User: Which surface does this minibinder cover on its target, the tRNA threonylcarbamoyladenosine biosynthesis protein TsaE from unclassified Candidatus Dependentiae?

Target: MMNKKIGLNELDSFIKNDFLSLLKKYKIFIFIGNLGAGKTTFISRLIDKCGIKEIVSSPTFNYVNIYQNSSGDVFYHFDLYRLDSLNSFLDMGFDEYLLQENSYCFIEWPEVIFALLKEKALIENICTVKFDYDLKNLEKRIISVNPLTALDQNFE

Starting binder: DEKVDKIFDRMFERYIILVLEIQEKYEDFSDEEQGIIIRIIRETFQDQRPEFLEEIIESDSENFLEEIDEFMEELKEDILKKIEKELNQ

In silico complex, binder last:
Amino acid sequence: MMNKKIGLNELDSFIKNDFLSLLKKYKIFIFIGNLGAGKTTFISRLIDKCGIKEIVSSPTFNYVNIYQNSSGDVFYHFDLYRLDSLNSFLDMGFDEYLLQENSYCFIEWPEVIFALLKEKALIENICTVKFDYDLKNLEKRIISVNPLTALDQNFE
Amino acid sequence: DEKVDKIFDRMFERYIILVLEIQEKYEDFSDEEQGIIIRIIRETFQDQRPEFLEEIIESDSENFLEEIDEFMEELKEDILKKIEKELNQ
Repeated sequence: MMNKKIGLNELDSFIKNDFLSLLKKYKIFIFIGNLGAGKTTFISRLIDKCGIKEIVSSPTFNYVNIYQNSSGDVFYHFDLYRLDSLNSFLDMGFDEYLLQENSYCFIEWPEVIFALLKEKALIENICTVKFDYDLKNLEKRIISVNPLTALDQNFE
Repeated sequence: DEKVDKIFDRMFERYIILVLEIQEKYEDFSDEEQGIIIRIIRETFQDQRPEFLEEIIESDSENFLEEIDEFMEELKEDILKKIEKELNQ
């Protein structure tokens, strides 16, 4: 578990030195924070560090963008803000992306699928990334990174 | 900062539980209605969280975990009230 106060000029260094190693253990990353908190920028920089040189934007109307690096790793960037239900997620077949080998999912606005994400087969593969403002310096963010299983005992 | 870590972890834990409880309550509603419900949950949480976080982080309270739980329960009641108003129109 980690919390860091970072500004924009520290983001690449944080991703490289502290965050990228988490991809060895977790395949699904859910991003929590207000609109404009920096989630999409973080995901864009993370995907760039994974060997993707395309311009990365949030798929707000399309729900998912798919990228692949030269090593064959696949990156799914979800934005579920406009998705209305878990049933809609399942009807579109998006759950199939969560289980693929050599793949990573970065999910903005995950609330609509929390019931799916708490399932035993998935939860051990999930890391949460929370964005909050540093109240003493509003140009910085506090980024909190925790395994979702840290909350497992409270789901009963 | 250990206090700050505990605040964020507790709020997120309670937020997940709040979302799951409300989604279960309205699970038989249409997809369009569930979309309205999730929007209300997100917006109400985002509107009320900044002021509460500022207060709880700056306070010397030893009971901050209990204060977080109380805030989240009041938030849930506000959300349920907004849902009923929106969907009963």

Expert: The binder's first helix lies across target strands bearing Ile32, Lys130 and Ile142, and helices bearing Phe114 and Leu151. Its second helix meets target loops around Tyr81, Asp84 and Trp109, and both reach the target's Glu111. All structures and binding effects here are computed, not measured.

User: What does glutamate in place of the binder's Arg42 do?

Expert: Arg42 forms a salt bridge with the target's Glu111 and hydrogen bonds to the backbone of Tyr81 and Trp109. Predicted affinity falls with the substitution. Glutamate loses those bonds and probably repels Glu111, so the starting sequence remains the working design.

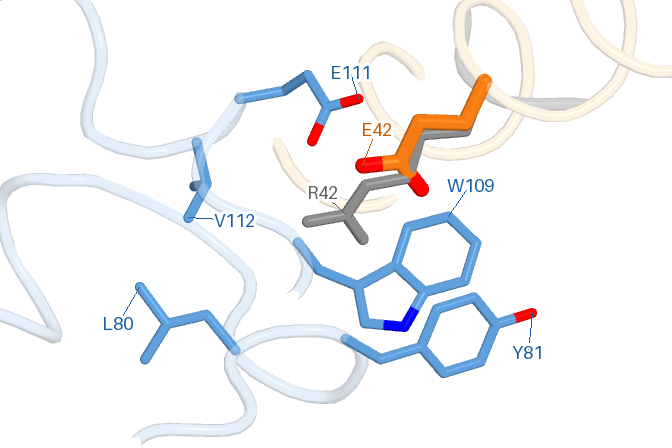
Glutamate in place of Arg42 near Tyr81, Trp109 and Glu111, with the old side chain gray, the new orange and target residues blue. Dashes in these pictures mark polar contacts in a single prediction; the text follows the consensus of the predictions, so the two can differ.

User: And phenylalanine in place of Val19?

Expert: Val19 rests against the target's Glu111 and Phe114. The modelled interaction is about as strong as before. The ring trades Phe114 for Val112 and nearby hydrogen bonds rearrange, apparently without net gain. Valine stays.

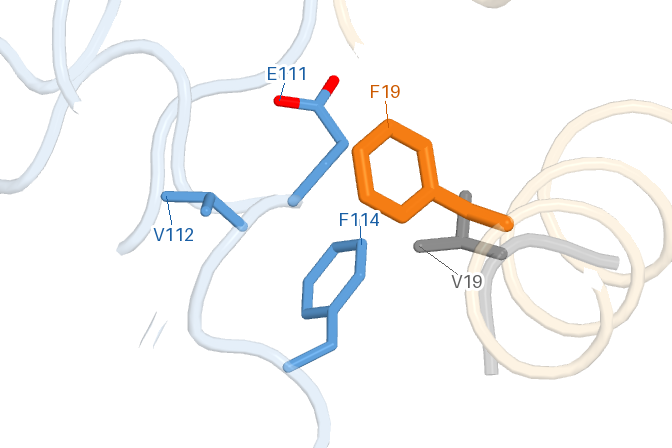
Phenylalanine in place of Val19, with the target's Glu111, Val112 and Phe114.

User: What about leucine in place of Arg49, with arginine in place of Glu54?

Expert: Arg49 pairs with the target's Asp132, while Glu54 only grazes its Leu135. This step ranks lower and is dropped. Leucine finds no lasting contact, and the binder's Asp9 also loses its salt bridge to Lys130. The missing charge pairs may explain it, though neither substitution is tested alone.

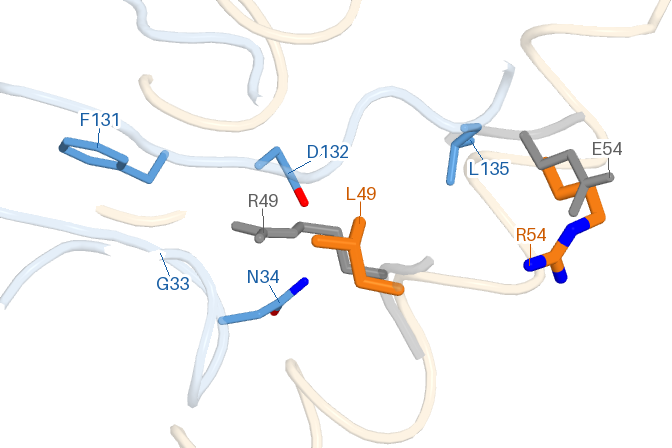
Leucine in place of Arg49 and arginine in place of Glu54, with the target's Asp132 and Leu135.

User: Aspartate in place of Leu20, plus methionine in place of Glu58?

Expert: Leu20 nestles against the target's Phe114, Ala115 and Lys118, whereas Glu58 has no regular partner. Predicted affinity decreases, so neither is kept. Aspartate retains only Lys118, and methionine makes no steady contact. A short, charged side chain probably covers this greasy patch poorly, although methionine could contribute to the loss.

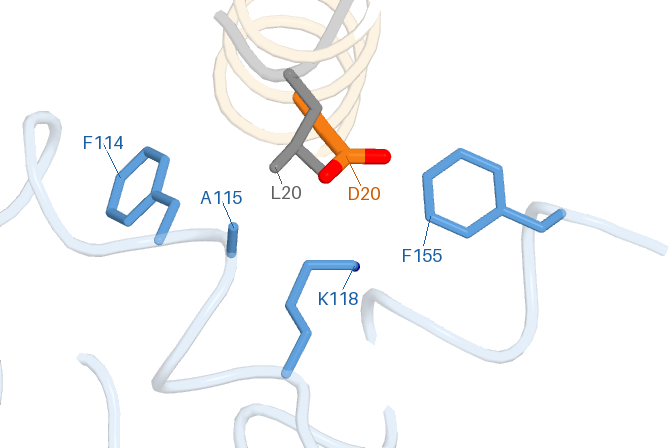
Aspartate in place of Leu20, with the target's Phe114, Ala115 and Lys118.

User: How does leucine in place of Glu32 fare?

Expert: The binder's Glu32 just brushes the target's Asp84. The substitution is predicted to be harmless, with no gain to carry forward. Leucine stays equally peripheral, and the binder's Asp31 no longer sits close to the like charge of Asp84.

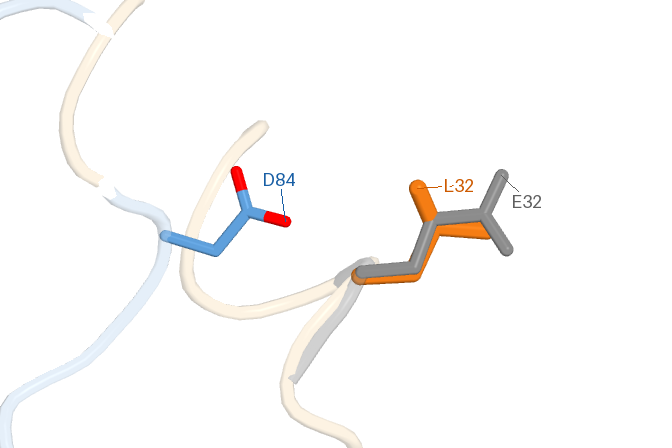
Leucine in place of Glu32, beside the target's Asp84.

User: Serine in place of Gln34, together with valine in place of Gln46?

Expert: Gln34 leans on the target's Ser85, and Gln46 on its Asn34 and Trp109. The modelled interaction gets weaker, and both glutamines stay. Ser85 and Trp109 lose these contacts, perhaps because the replacements are too short. A new salt bridge from the binder's Glu58 to Lys136 does not make up the difference.

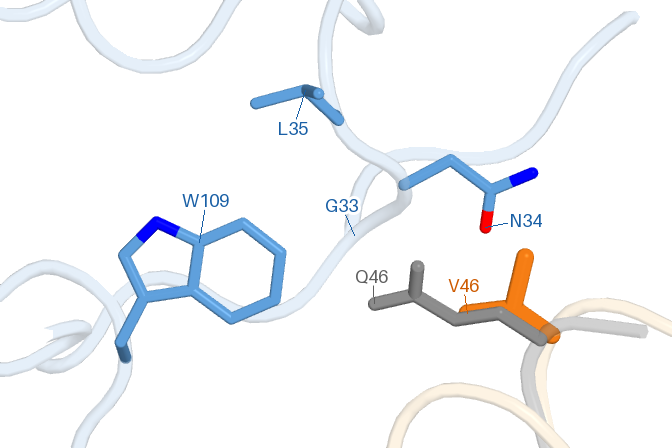
Valine in place of Gln46, with the target's Asn34 and Trp109.

User: What happens with lysine in place of Phe12?

Expert: Phe12 sits among the target's Ile32, Thr128, Lys130 and Leu151. Predicted affinity falls sharply, and the variant is discarded. It has no reliable placement on the target, so its contacts are unknown. Burying a positive charge in a largely nonpolar site beside Lys130 is probably costly.

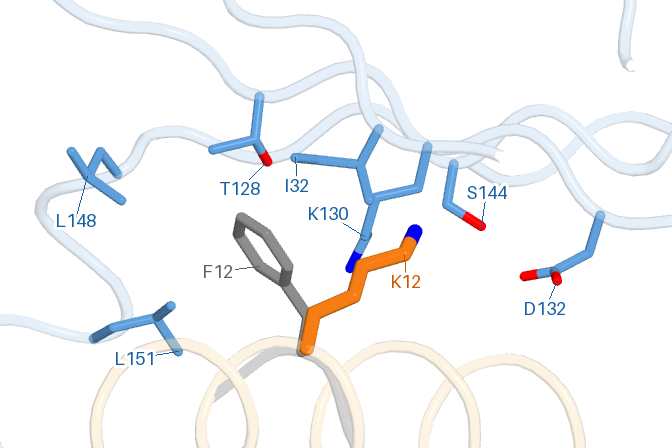
Lysine in place of Phe12, overlaid on the earlier pose, with the target's Ile32, Thr128, Lys130 and Leu151.

User: Tyrosine in place of Phe8, with glutamine in place of Glu21?

Expert: Phe8 lies against the target's Asp132 and Ile142, and Glu21 has no lasting target contact. Predicted affinity increases, making this the working design. Tyrosine keeps both partners and glutamine stays uninvolved. The binder's Tyr15 gains contact with Ile32, while its Asp9 loses the Lys130 salt bridge. These shifts don't clearly explain the gain, and neither substitution can take sole credit.

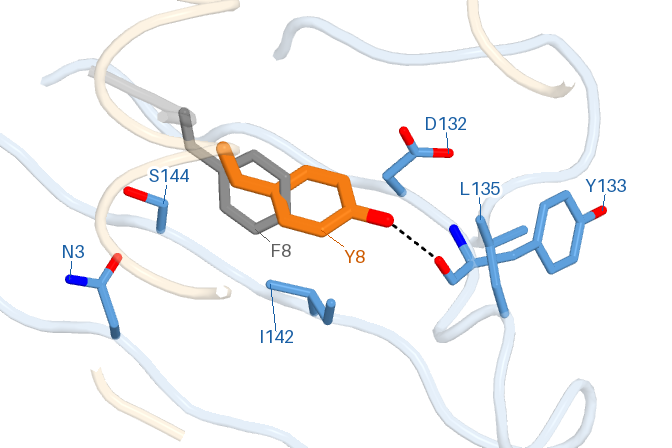
Tyrosine in place of Phe8, with the target's Asp132, Tyr133 and Ile142.

User: Arginine in place of Asp31?

Expert: Asp31 hydrogen bonds to the target's Ser85, close to the negative Asp84. The substitution is predicted to be harmful and is left behind. Arginine reaches the target's Asn87 and forms a salt bridge with Asp91, but gives up Ser85, while the binder's Tyr15 and Ile16 slip off Ile32. Those losses may outweigh the new charge pair.

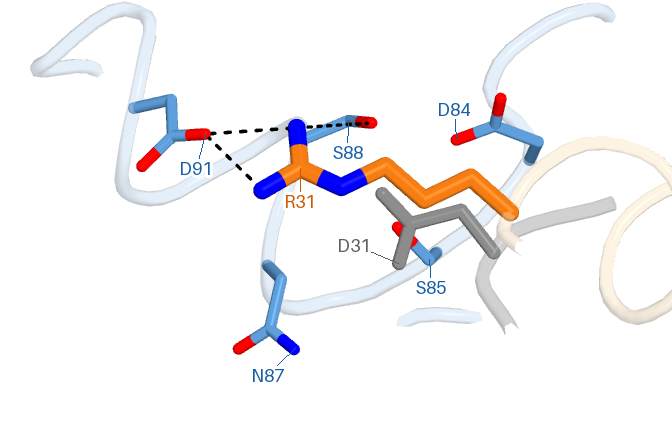
Arginine in place of Asp31, with the target's Asp84, Ser85, Asn87 and Asp91.

User: What does tyrosine in place of Asp5 do?

Expert: In the working design, Asp5 touches only the target's Asn3. Predicted affinity rises, and the substitution is carried forward. Tyrosine spreads over the target's Asn3, Lys4 and Ile142 and hydrogen bonds to the backbone of Lys5. The larger ring likely covers strand surface that aspartate cannot reach.

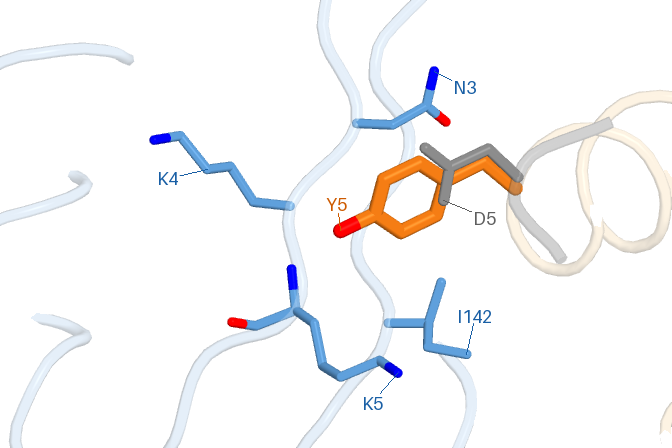
Tyrosine in place of Asp5, with the target's Asn3, Lys4, Lys5 and Ile142.

User: And lysine in place of Arg42?

Expert: Arg42 still bonds to the target's Glu111 and the backbone of Tyr81 and Trp109. The variant ranks lower, so arginine stays. Lysine keeps the Tyr81 hydrogen bond but loses the Trp109 bond and the salt bridge. Taken with the glutamate result, this suggests the site needs arginine's broad, branched tip as well as its charge.

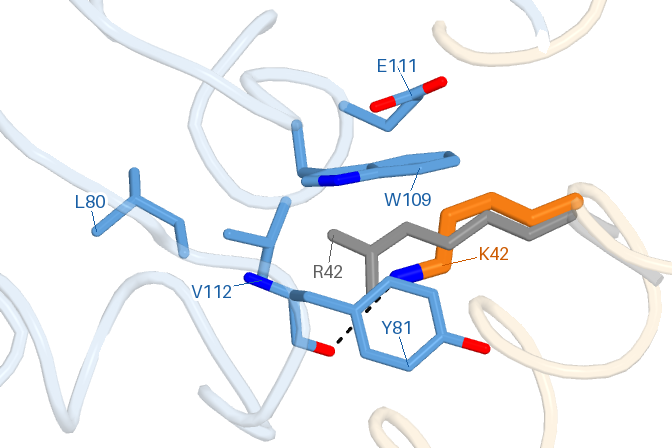
Lysine in place of Arg42, with the target's Tyr81, Trp109 and Glu111.

User: Alanine in place of Tyr15, along with glutamate in place of Gln23?

Expert: Tyr15 touches the target's Ile32 and hydrogen bonds to Glu111, whose backbone bonds to the binder's Gln23. The modelled interaction gets far weaker, and the step is rejected. No trustworthy pose emerges. Removing the ring and adding a negative charge near Glu111 could each hurt, but their effects can't be separated.

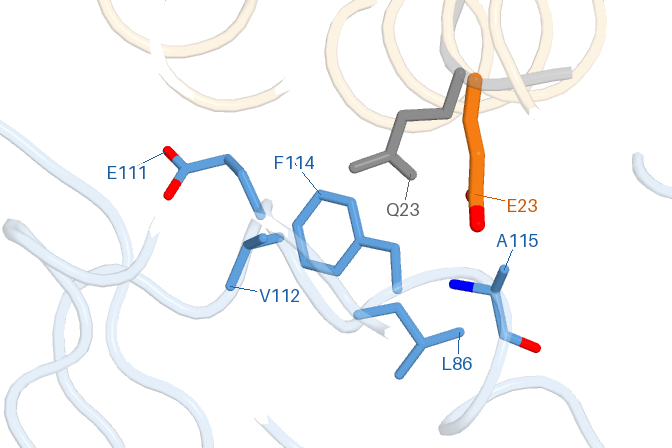
Glutamate in place of Gln23, overlaid on the earlier pose, with the target's Glu111, Val112 and Phe114.

User: Arginine in place of Lys6?

Expert: Lys6 has no persistent contact with the target. Predicted affinity holds level, and lysine is retained. Arginine finds no partner either, which probably explains the indifference.

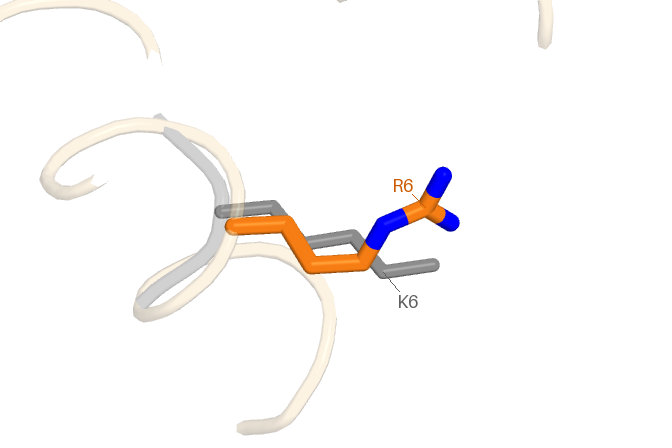
Arginine in place of Lys6, with no target residue near enough to draw.

User: Tyrosine in place of Arg10?

Expert: Arg10 also lacks a steady target partner. The variant ranks about the same and is not adopted. Tyrosine stays clear of the interface. The binder's Asp9 gains a hydrogen bond to Asn146 as its Glu13 loses one to Asn154, possibly an even trade.

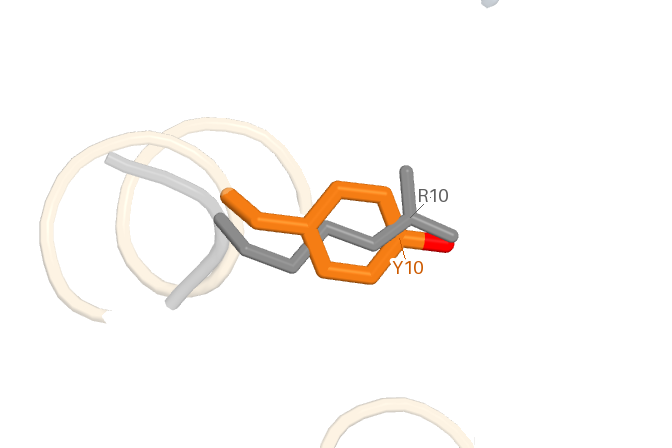
Tyrosine in place of Arg10, with no target residue close enough to show.

User: What if tyrosine in place of Arg10 comes with lysine in place of Glu32?

Expert: Arg10 is off the interface, and Glu32 skims the target's Asp84. Together they are predicted to be neutral, leaving the working design unchanged. The binder's Arg49 gains a hydrogen bond to Asn34, but lysine forms no salt bridge with Asp84. As with leucine, position 32 seems too peripheral to matter.

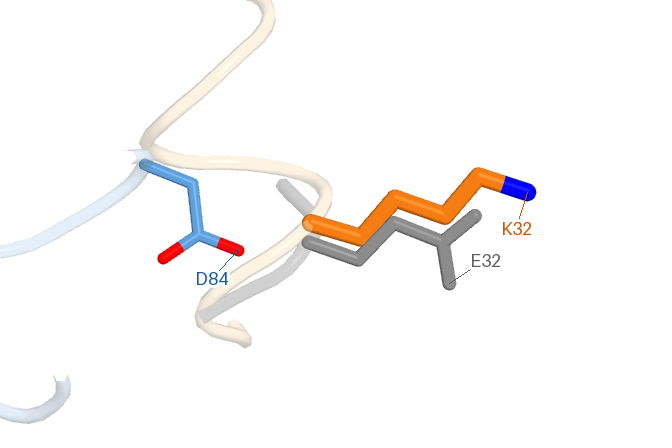
Lysine in place of Glu32, beside the target's Asp84.

User: Valine in place of Ile16?

Expert: Ile16 fits against the target's Ile32, Phe114 and Leu151. Predicted affinity is essentially unchanged, and isoleucine stays. Valine touches Phe114 and Phe155, while the binder's Phe12 picks up Thr128 and Leu151, perhaps compensating for the smaller side chain.

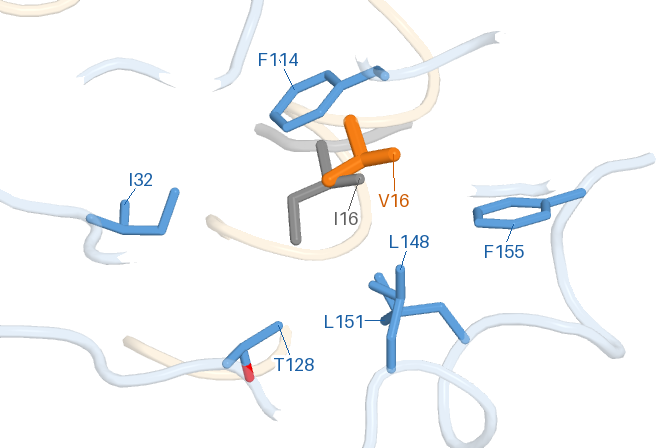
Valine in place of Ile16, with the target's Ile32, Phe114, Leu151 and Phe155.

User: Which design comes out best, and what does this target want?

Expert: The best carries tyrosine in place of both Asp5 and Phe8, and glutamine in place of Glu21. It ranks far higher than the start, with a confidently predicted interface.

Final binder: DEKVYKIYDRMFERYIILVLQIQEKYEDFSDEEQGIIIRIIRETFQDQRPEFLEEIIESDSENFLEEIDEFMEELKEDILKKIEKELNQ

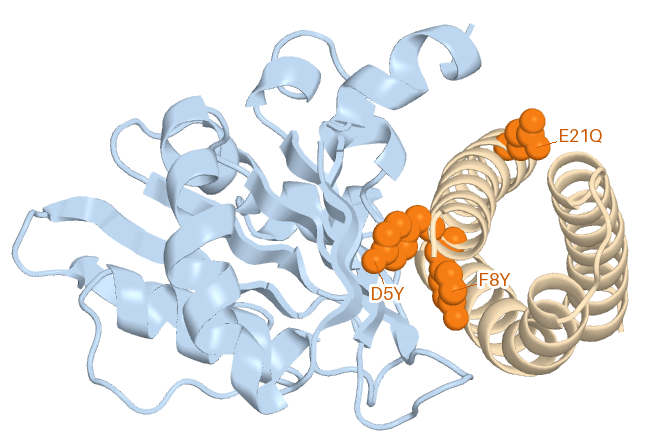
The final complex, target pale blue and binder pale orange, with side chains that differ from the start as orange spheres.

The predictions favor a first helix with tyrosine at binder position 5 against the target's strands, phenylalanine at 12 in the nonpolar site by Ile32, and isoleucine or valine at 16 beside Phe114. On the second helix they favor arginine at 42, bridging Glu111 and the loop backbone, and aspartate over arginine at 31, by Ser85. Paired substitutions give less direct support to the binder's Tyr8, Tyr15, Leu20, Gln21, Gln23, Gln34, Gln46 and Arg49.

They disfavor lysine at 12, replacing Arg42 even with lysine, and probably acidic side chains at 20 or 23. Extra bulk at 19 and the substitutions tried at 6, 10 and 32 bring no predicted benefit.